The starting design is an antibody Fv that sits across helices and strands of an ArsR family transcriptional regulator from Akkermansia, with the heavy chain making most of the contact. All structures here are computed rather than measured, as is every verdict on whether a change helps, hurts or preserves binding.

Target sequence: MNRSAEIRLAILRDLAHVPDGLLRRDTDIRCRVQLQIVPSPSRAEIEAELKELDALRLITGISNKVTGEMRWRITDAGQAELSNQ

Starting design: VH: QVQLVESGGGVVRPGRSLRLSCAASGFTFSDYGMNWVRQAPGKGLEWVAYISTGNKLIYYRDSVKGRFTISRDDSKNTLYLQMNSLRTEDTAVYYCARQVQKLSKKYSKEDYLDVWGLGTTVTVSS VL: DIVMTQSPLSLSVTPGEPASISCRSSQSLLTSIGKSPLDWYLQKPGHSPQLLIYLLSKRFSGVPDRFSGSGSGTEYTLKISRVEAEDVGVYYCMQLFQRPDTFGQGTKLEIK

Predicted starting complex, target first:
Amino acid sequence: MNRSAEIRLAILRDLAHVPDGLLRRDTDIRCRVQLQIVPSPSRAEIEAELKELDALRLITGISNKVTGEMRWRITDAGQAELSNQ
Amino acid sequence: QVQLVESGGGVVRPGRSLRLSCAASGFTFSDYGMNWVRQAPGKGLEWVAYISTGNKLIYYRDSVKGRFTISRDDSKNTLYLQMNSLRTEDTAVYYCARQVQKLSKKYSKEDYLDVWGLGTTVTVSS
Amino acid sequence: DIVMTQSPLSLSVTPGEPASISCRSSQSLLTSIGKSPLDWYLQKPGHSPQLLIYLLSKRFSGVPDRFSGSGSGTEYTLKISRVEAEDVGVYYCMQLFQRPDTFGQGTKLEIK
């Protein structure tokens, strides 16, 4: 499994545990993914994979209107992708 | 009540630039993602670009990457498309379209383009 | 990119008769909940597009119940149970399964 795929799956697994109605901040996703992957992925690597997951419509996010921080959740397509693993 | 109105189209020669605007009214513009969709004369619809709320996610079709820039000004309720290095194949009617995203169910995401503008015509010819 | 292929490209229908328009995707749009992010739009002559159906089978507000959407995997269908004169125009399917978002090439519906 290549490194991008490893990071993407870690992001999806983390978001799959978020309770309904809640979104997870960029920072929280980054911290948890960085603890799970060796060598630890950089901030830039994780941000690139978040954008790719959004392009695949496996996650969705909104920005905070005041701070501009992204918050994310998994989609039904993202859950289906995890179920195939 | 809910309305999108495009402007800024025109006739230009290849290699020149145009800036399209889409004025929004009747809704909270900052709550919605926005799209540009084009239609060449006698042809079908073609998605061009998307910009999310907060300008955080921006996507382009490959044929316009590096030439077109989508942007928005939420204080003016206006969507923009800066079109540089125009080519004859860019000749089309350009529509802006509002994207609804609903996260009302568990993993459910409902995406659709519910409001479309009237279109503005861009003609690129020698 | 996901290619959306519509058939037929044109059809003529006697008023009151049913019509069926197909849309095939180059890869599966299936999700875990069975609802595919597949929309249908109508462009009436001289007008901008309007939404008919979203998320496979959900009718948008104000769309008559004679329009219905269905499908699975790579095959999707828009049905009109009884065509009316106001239904004339070009119908487009659109996938929102992954970027770039793509439309079918359109199906022109005319009245005989």

Numbering runs sequentially along each chain; antibody residues are marked heavy or light, and the rest are the target's. In CDR-H2, heavy Tyr59 lies against the target helix bearing Lys51, Asp54 and Ala55. CDR-H3 lays heavy Leu103 over target Thr60 and Arg73, and heavy Tyr107 along Ile74, Thr75, Asp76 and Gln79. Target Arg57 forms salt bridges with heavy Asp111 and light Asp101, while CDR-L1 rests on target Asp76 and Ala80.

The first candidate, heavy K56N, is predicted to perform on a par with the starting design, which remains the current lead. Heavy Lys56 hydrogen-bonds to the backbone of target Gly68 and leans on Gly68 and Met70. Asparagine keeps the hydrogen bond and the Met70 contact, so the positive charge seems dispensable.

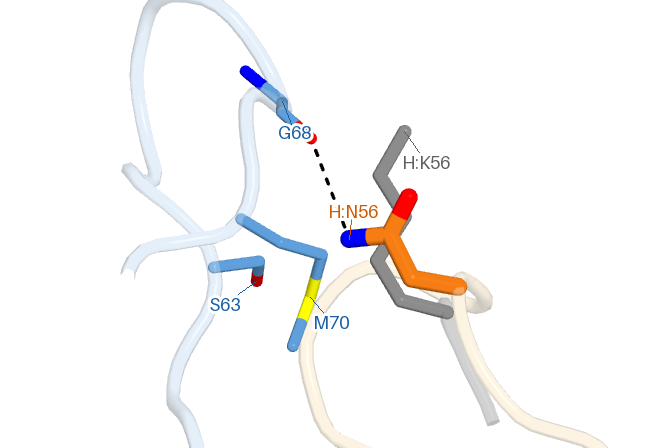
Heavy K56N is shown with the old side chain in gray, the new one in orange, and target Ser63, Gly68 and Met70 in blue. Throughout, dashed lines are the polar contacts of just the one model drawn; the discussion ignores those that don't recur across predictions.

Carrying heavy S104G, the antibody is expected to bind more strongly, and it becomes the current lead. The serine has no steady contact, whereas the glycine backbone hydrogen-bonds to target Arg73. Heavy Tyr107 also settles against Arg73, giving up its packing with Asp76 and its hydrogen bond to Gln79. Glycine permits backbone angles that other residues resist, which may let the loop fit the target strand better.

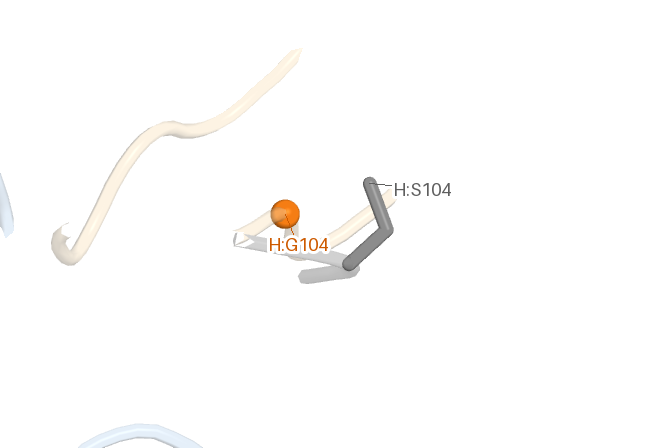
Heavy S104G is shown with no target residue close enough to be drawn.

Heavy D31S with heavy S108Q is predicted to reduce affinity sharply. In the current lead, heavy Asp31 forms a salt bridge with target Lys65, and the backbone of heavy Ser108 bonds to Arg73. The candidate cannot be placed reliably on the target, so there are no new contacts to read. The lost charge or a crowded CDR-H3 could be responsible, and the pair does not separate them.

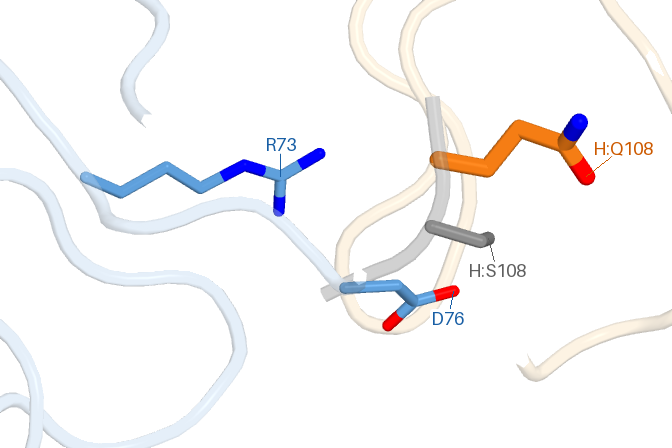
Heavy S108Q is shown near target Arg73 and Asp76.

Under heavy D111W, the modelled interaction is strongly disfavoured. Heavy Asp111 only grazes target Arg57 in the current lead. Tryptophan does lie against that arginine, but heavy Lys106 loses its backbone hydrogen bond to Asp20, and heavy Tyr107 comes away from Arg73 and Ile74. The bulky, uncharged ring probably makes its contact at the expense of the rest of the loop.

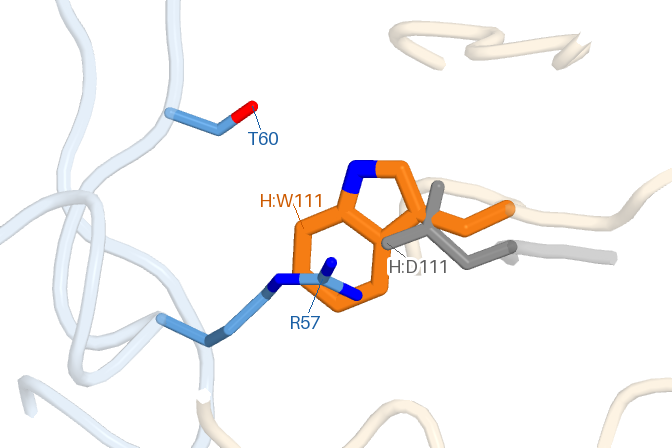
Heavy D111W is shown with target Arg57 and Thr60.

The heavy D111E form is computed to perform better than the current lead and replaces it. Glutamate keeps the charge and adds a methylene, apparently enough reach to turn a glancing contact with target Arg57 into close packing and a salt bridge. The gain comes despite losses elsewhere, including the backbone bond from heavy Thr53 to Ser63 and the contact of light Ser32 with Ala80.

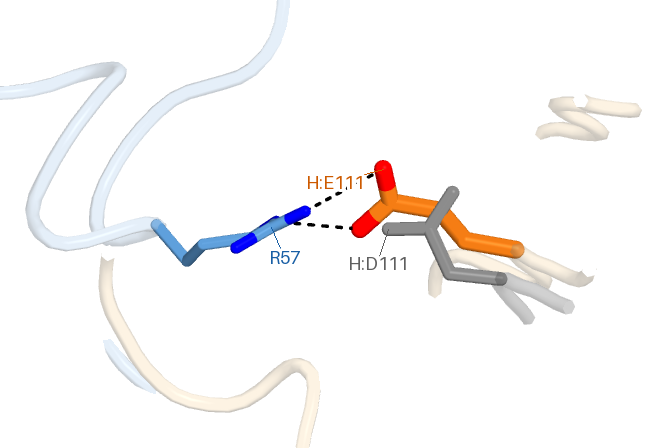
Heavy D111E is shown beside target Arg57.

With heavy Q101L and heavy K105P, the antibody is predicted to be a stronger binder, and both replacements are carried forward. Heavy Gln101 hydrogen-bonds to target Thr60, while leucine packs against it, plausibly exploiting the threonine's methyl group. Heavy Pro105 merely brushes Asp20, as the lysine does, though it may stiffen the loop. Elsewhere, heavy Leu57 gains contact with Met70 and heavy Lys109 with Thr75. Neither replacement can take the credit alone.

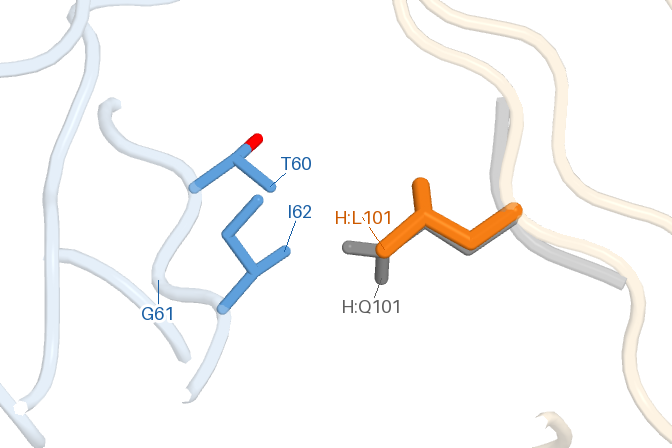
Heavy Q101L is shown alongside target Thr60, Gly61 and Ile62.

Heavy K56H with heavy K109Q is predicted to preserve affinity, so the current lead stays. Histidine retains the bond to the target Gly68 backbone and the contact with Met70. Glutamine keeps the lysine's hydrogen bond and packing at Thr60 and removes a positive charge near Arg57, but lets go of Thr75. Heavy Leu103 also loses Leu23 and Thr60, so any relief of repulsion may be offset by looser packing.

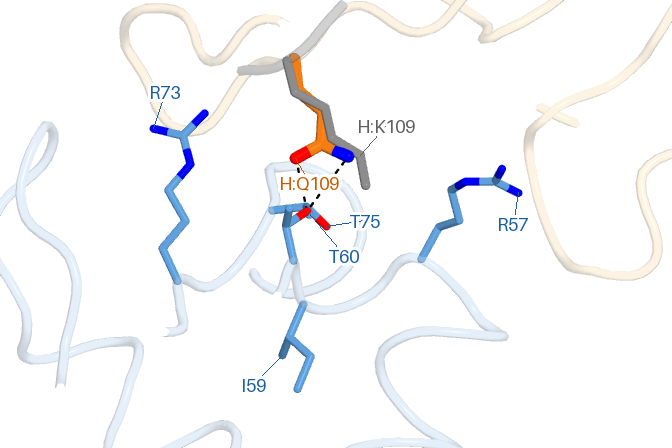
Heavy K109Q is shown among target Arg57, Ile59, Thr60, Arg73 and Thr75.

Under light T31I, the computed interaction is favoured, and this candidate becomes the current lead. Threonine hydrogen-bonds to target Asp76 and rests against Asp76 and Ala77; isoleucine keeps only the packing. However, light Lys35 now forms a salt bridge with Asp76, and heavy Tyr107 gains a bond to the Asp20 backbone. A larger nonpolar side chain may suit this end of the helix while freeing the carboxylate for a charged partner.

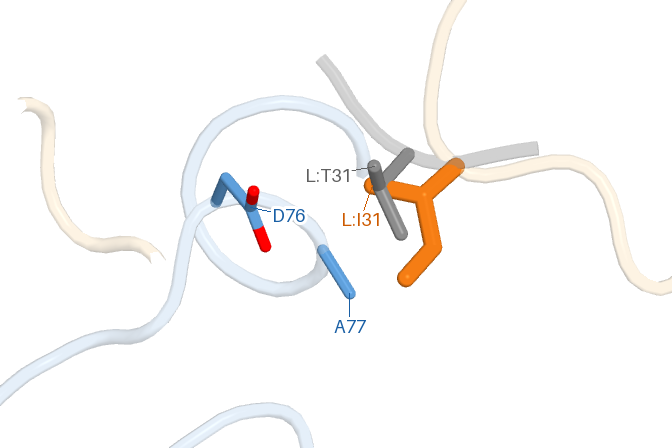
Light T31I is shown with target Asp76 and Ala77.

The heavy P105V form is expected to perform on a par with the current lead, which keeps its proline. Both residues only skim target Asp20, and no other contact changes. The rigidity of proline therefore seems unnecessary here, at least when a branched valine takes its place.

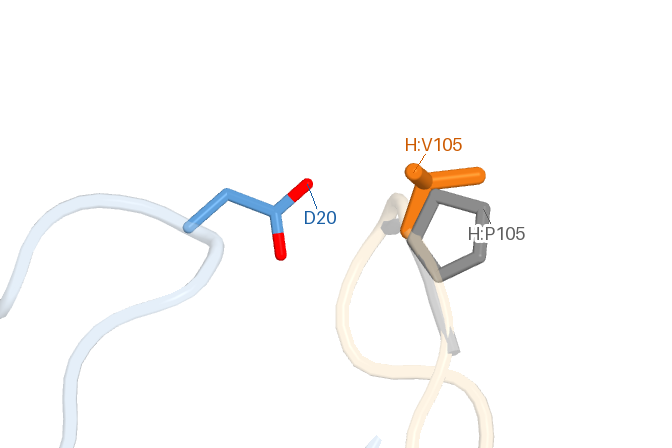
Heavy P105V is shown near target Asp20.

Carrying heavy Y107V and heavy K109S, the antibody is predicted to be a weaker binder. Valine preserves the tyrosine's packing along target Ile74, Thr75, Asp76 and Gln79, and its backbone pairing with Asp76, but no longer reaches the loop at Val18 and Asp20. Serine loses the lysine's hold on Thr60 and scarcely meets Thr75. Both side chains look too short for their sites, though their shares of the loss are unknown.

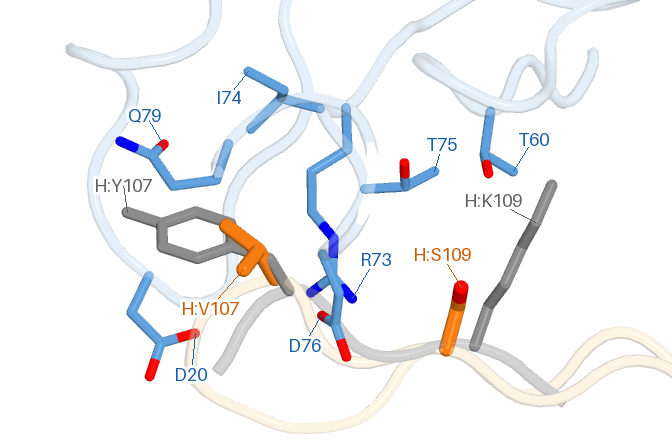
Heavy Y107V and K109S are shown with target Asp20, Thr60, Arg73 to Asp76, and Gln79.

Heavy G104D, compared with the current lead, is predicted to reduce affinity. The backbone bond to target Arg73 survives, and heavy Pro105 gains one to Gly21. Yet heavy Leu103 leaves Arg73, and hydrogen bonds from heavy Lys106 to Asp20 and heavy Tyr107 to Val18 disappear. Since serine also ranks below glycine, the loop probably sits best with no side chain here.

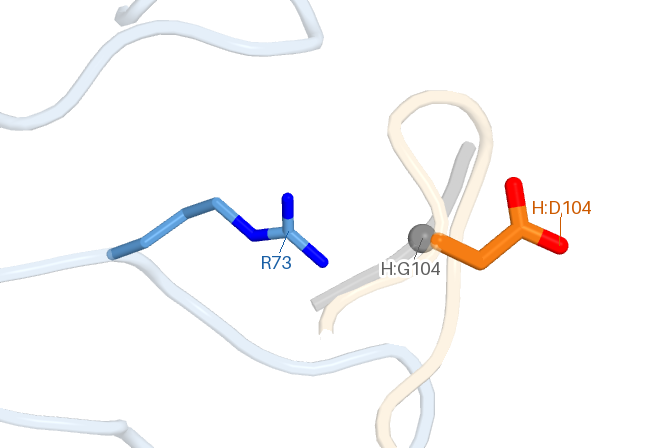
Heavy G104D is shown beside target Arg73.

Under heavy D31E, the modelled interaction is essentially unaffected, and the current lead stands. Glutamate maintains the salt bridge to target Lys65 and adds some packing against it. Extra length presumably buys little where aspartate already reaches its partner.

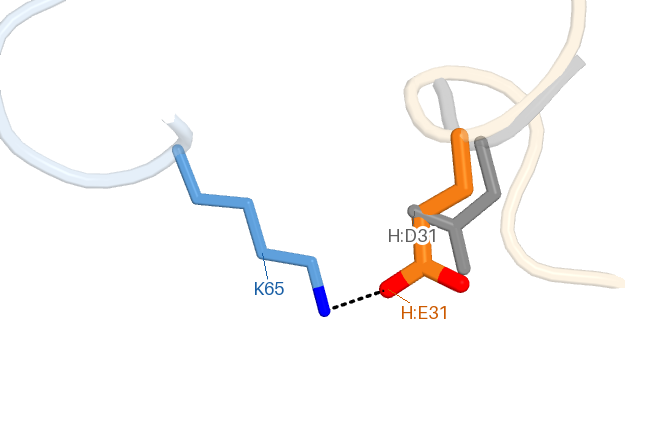
Heavy D31E is shown with target Lys65.

The heavy P105Y form is computed to perform about as well as the current lead and is not kept. Even this large ring makes only the proline's marginal contact with target Asp20, while heavy Tyr107 loses its bond to the Asp20 backbone. With proline, valine and tyrosine ranking alike, this side chain seems to contribute little directly.

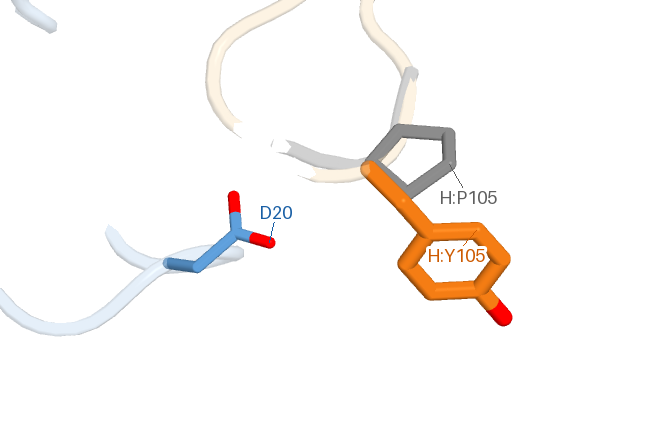
Heavy P105Y is shown near target Asp20.

With heavy K56R, the antibody is expected to bind no differently, so the lysine stays. Arginine again holds the target Gly68 backbone and lies against Met70. Heavy Thr53 gains a hydrogen bond to Ser63, and heavy Tyr107 loses packing with Asp76. The site appears content with a range of hydrogen-bond donors.

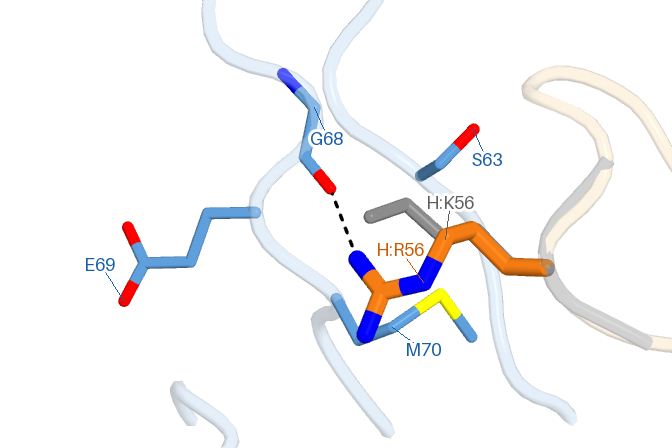
Heavy K56R is shown with target Ser63, Gly68, Glu69 and Met70.

Heavy T53V is predicted to preserve affinity, leaving the current lead in place. The hydrogen bond to target Ser63 comes from the antibody backbone, so the similarly shaped valine makes it too, and the hydroxyl seems unneeded. Heavy Tyr107 loses its bond to the Asp20 backbone without evident cost.

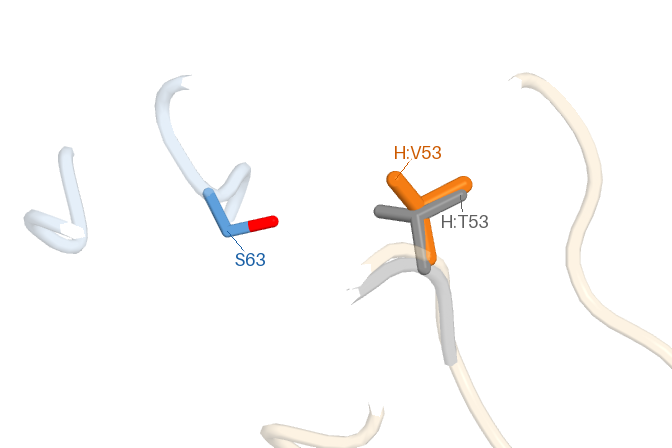
Heavy T53V is shown beside target Ser63.

Under heavy N55S with light Q98P, the computed interaction is about the same, and neither is kept. Heavy position 55 has no lasting contact with either residue in place. Light Gln98 rests on target Leu56, whereas proline only brushes Ala55, Leu56 and Arg57. Neighbouring light Phe97 gains a backbone bond to Arg57 and contact with Ala77, which may compensate.

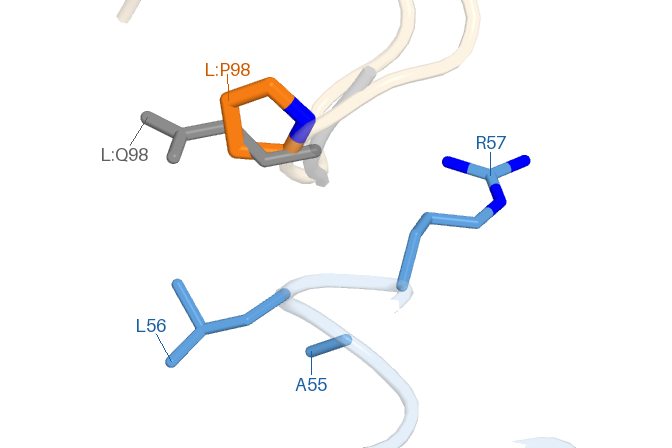
Light Q98P is shown with target Ala55, Leu56 and Arg57.

The form with heavy Y59S and heavy K109S is predicted to perform far worse than the current lead. Heavy Tyr59 lies against target Lys51 and Ala55 and hydrogen-bonds to their backbones and to Asp54. Serine keeps none of this, and heavy Ile58 loses its backbone bond to Lys51. Heavy Ser109 again gives up Thr60. The same K109S replacement costs less when paired with heavy Y107V, which suggests that heavy Tyr59 is a major anchor, although it is never replaced alone.

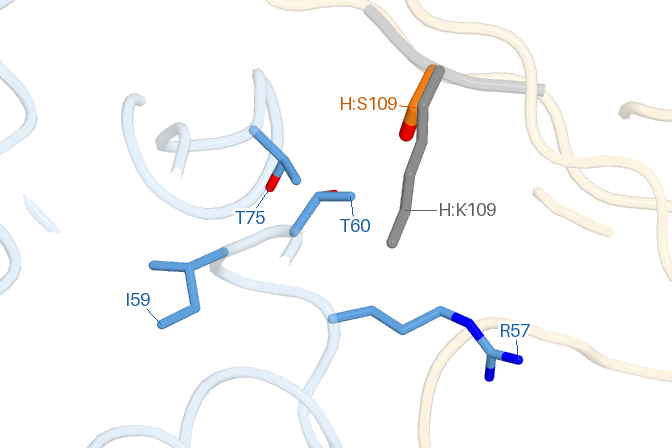
Heavy K109S is shown among target Arg57, Ile59, Thr60 and Thr75.

The best design overall carries heavy Q101L, S104G, K105P and D111E together with light T31I. It is predicted to bind far better than the starting design, and its interface is modelled with confidence.

Final design: VH: QVQLVESGGGVVRPGRSLRLSCAASGFTFSDYGMNWVRQAPGKGLEWVAYISTGNKLIYYRDSVKGRFTISRDDSKNTLYLQMNSLRTEDTAVYYCARQVLKLGPKYSKEEYLDVWGLGTTVTVSS VL: DIVMTQSPLSLSVTPGEPASISCRSSQSLLISIGKSPLDWYLQKPGHSPQLLIYLLSKRFSGVPDRFSGSGSGTEYTLKISRVEAEDVGVYYCMQLFQRPDTFGQGTKLEIK

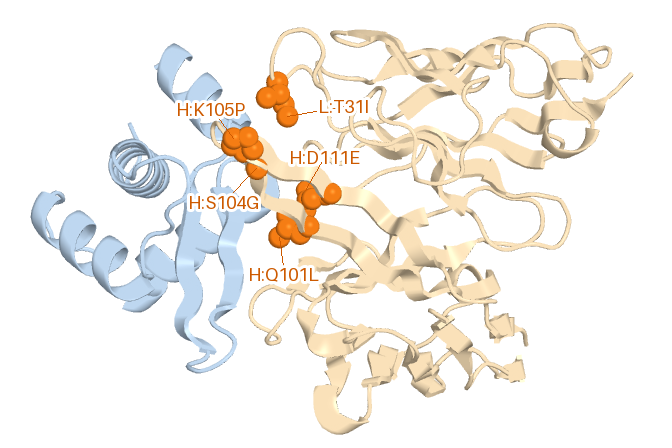
The whole final complex is shown with the target in pale blue, the antibody in pale orange, and the side chains that differ from the start as orange spheres.

Against this target, the predictions favour tyrosine at heavy 59, for the helix from target Lys51 to Ala55, and at heavy 107, to span from the Ile74 to Gln79 stretch across to the Asp20 loop. They favour glycine at heavy 104, whose backbone meets Arg73, and an acid long enough to reach Arg57 at heavy 111, alongside light Asp101. Target Thr60 is well served by leucines at heavy 101 and 103 and a long polar side chain at heavy 109, although none of these is tested in isolation. At target Asp76 and Ala77, the preferred arrangement is a nonpolar isoleucine at light 31 with light Lys35 supplying the charge.

The predictions accept either acid at heavy 31 opposite target Lys65, various hydrogen-bond donors at heavy 56, threonine or valine at heavy 53, and quite different side chains at heavy 105. They argue against tryptophan at heavy 111, serine or aspartate at heavy 104, shrinking either tyrosine together with heavy Lys109, and removing the acid at heavy 31 while enlarging heavy Ser108.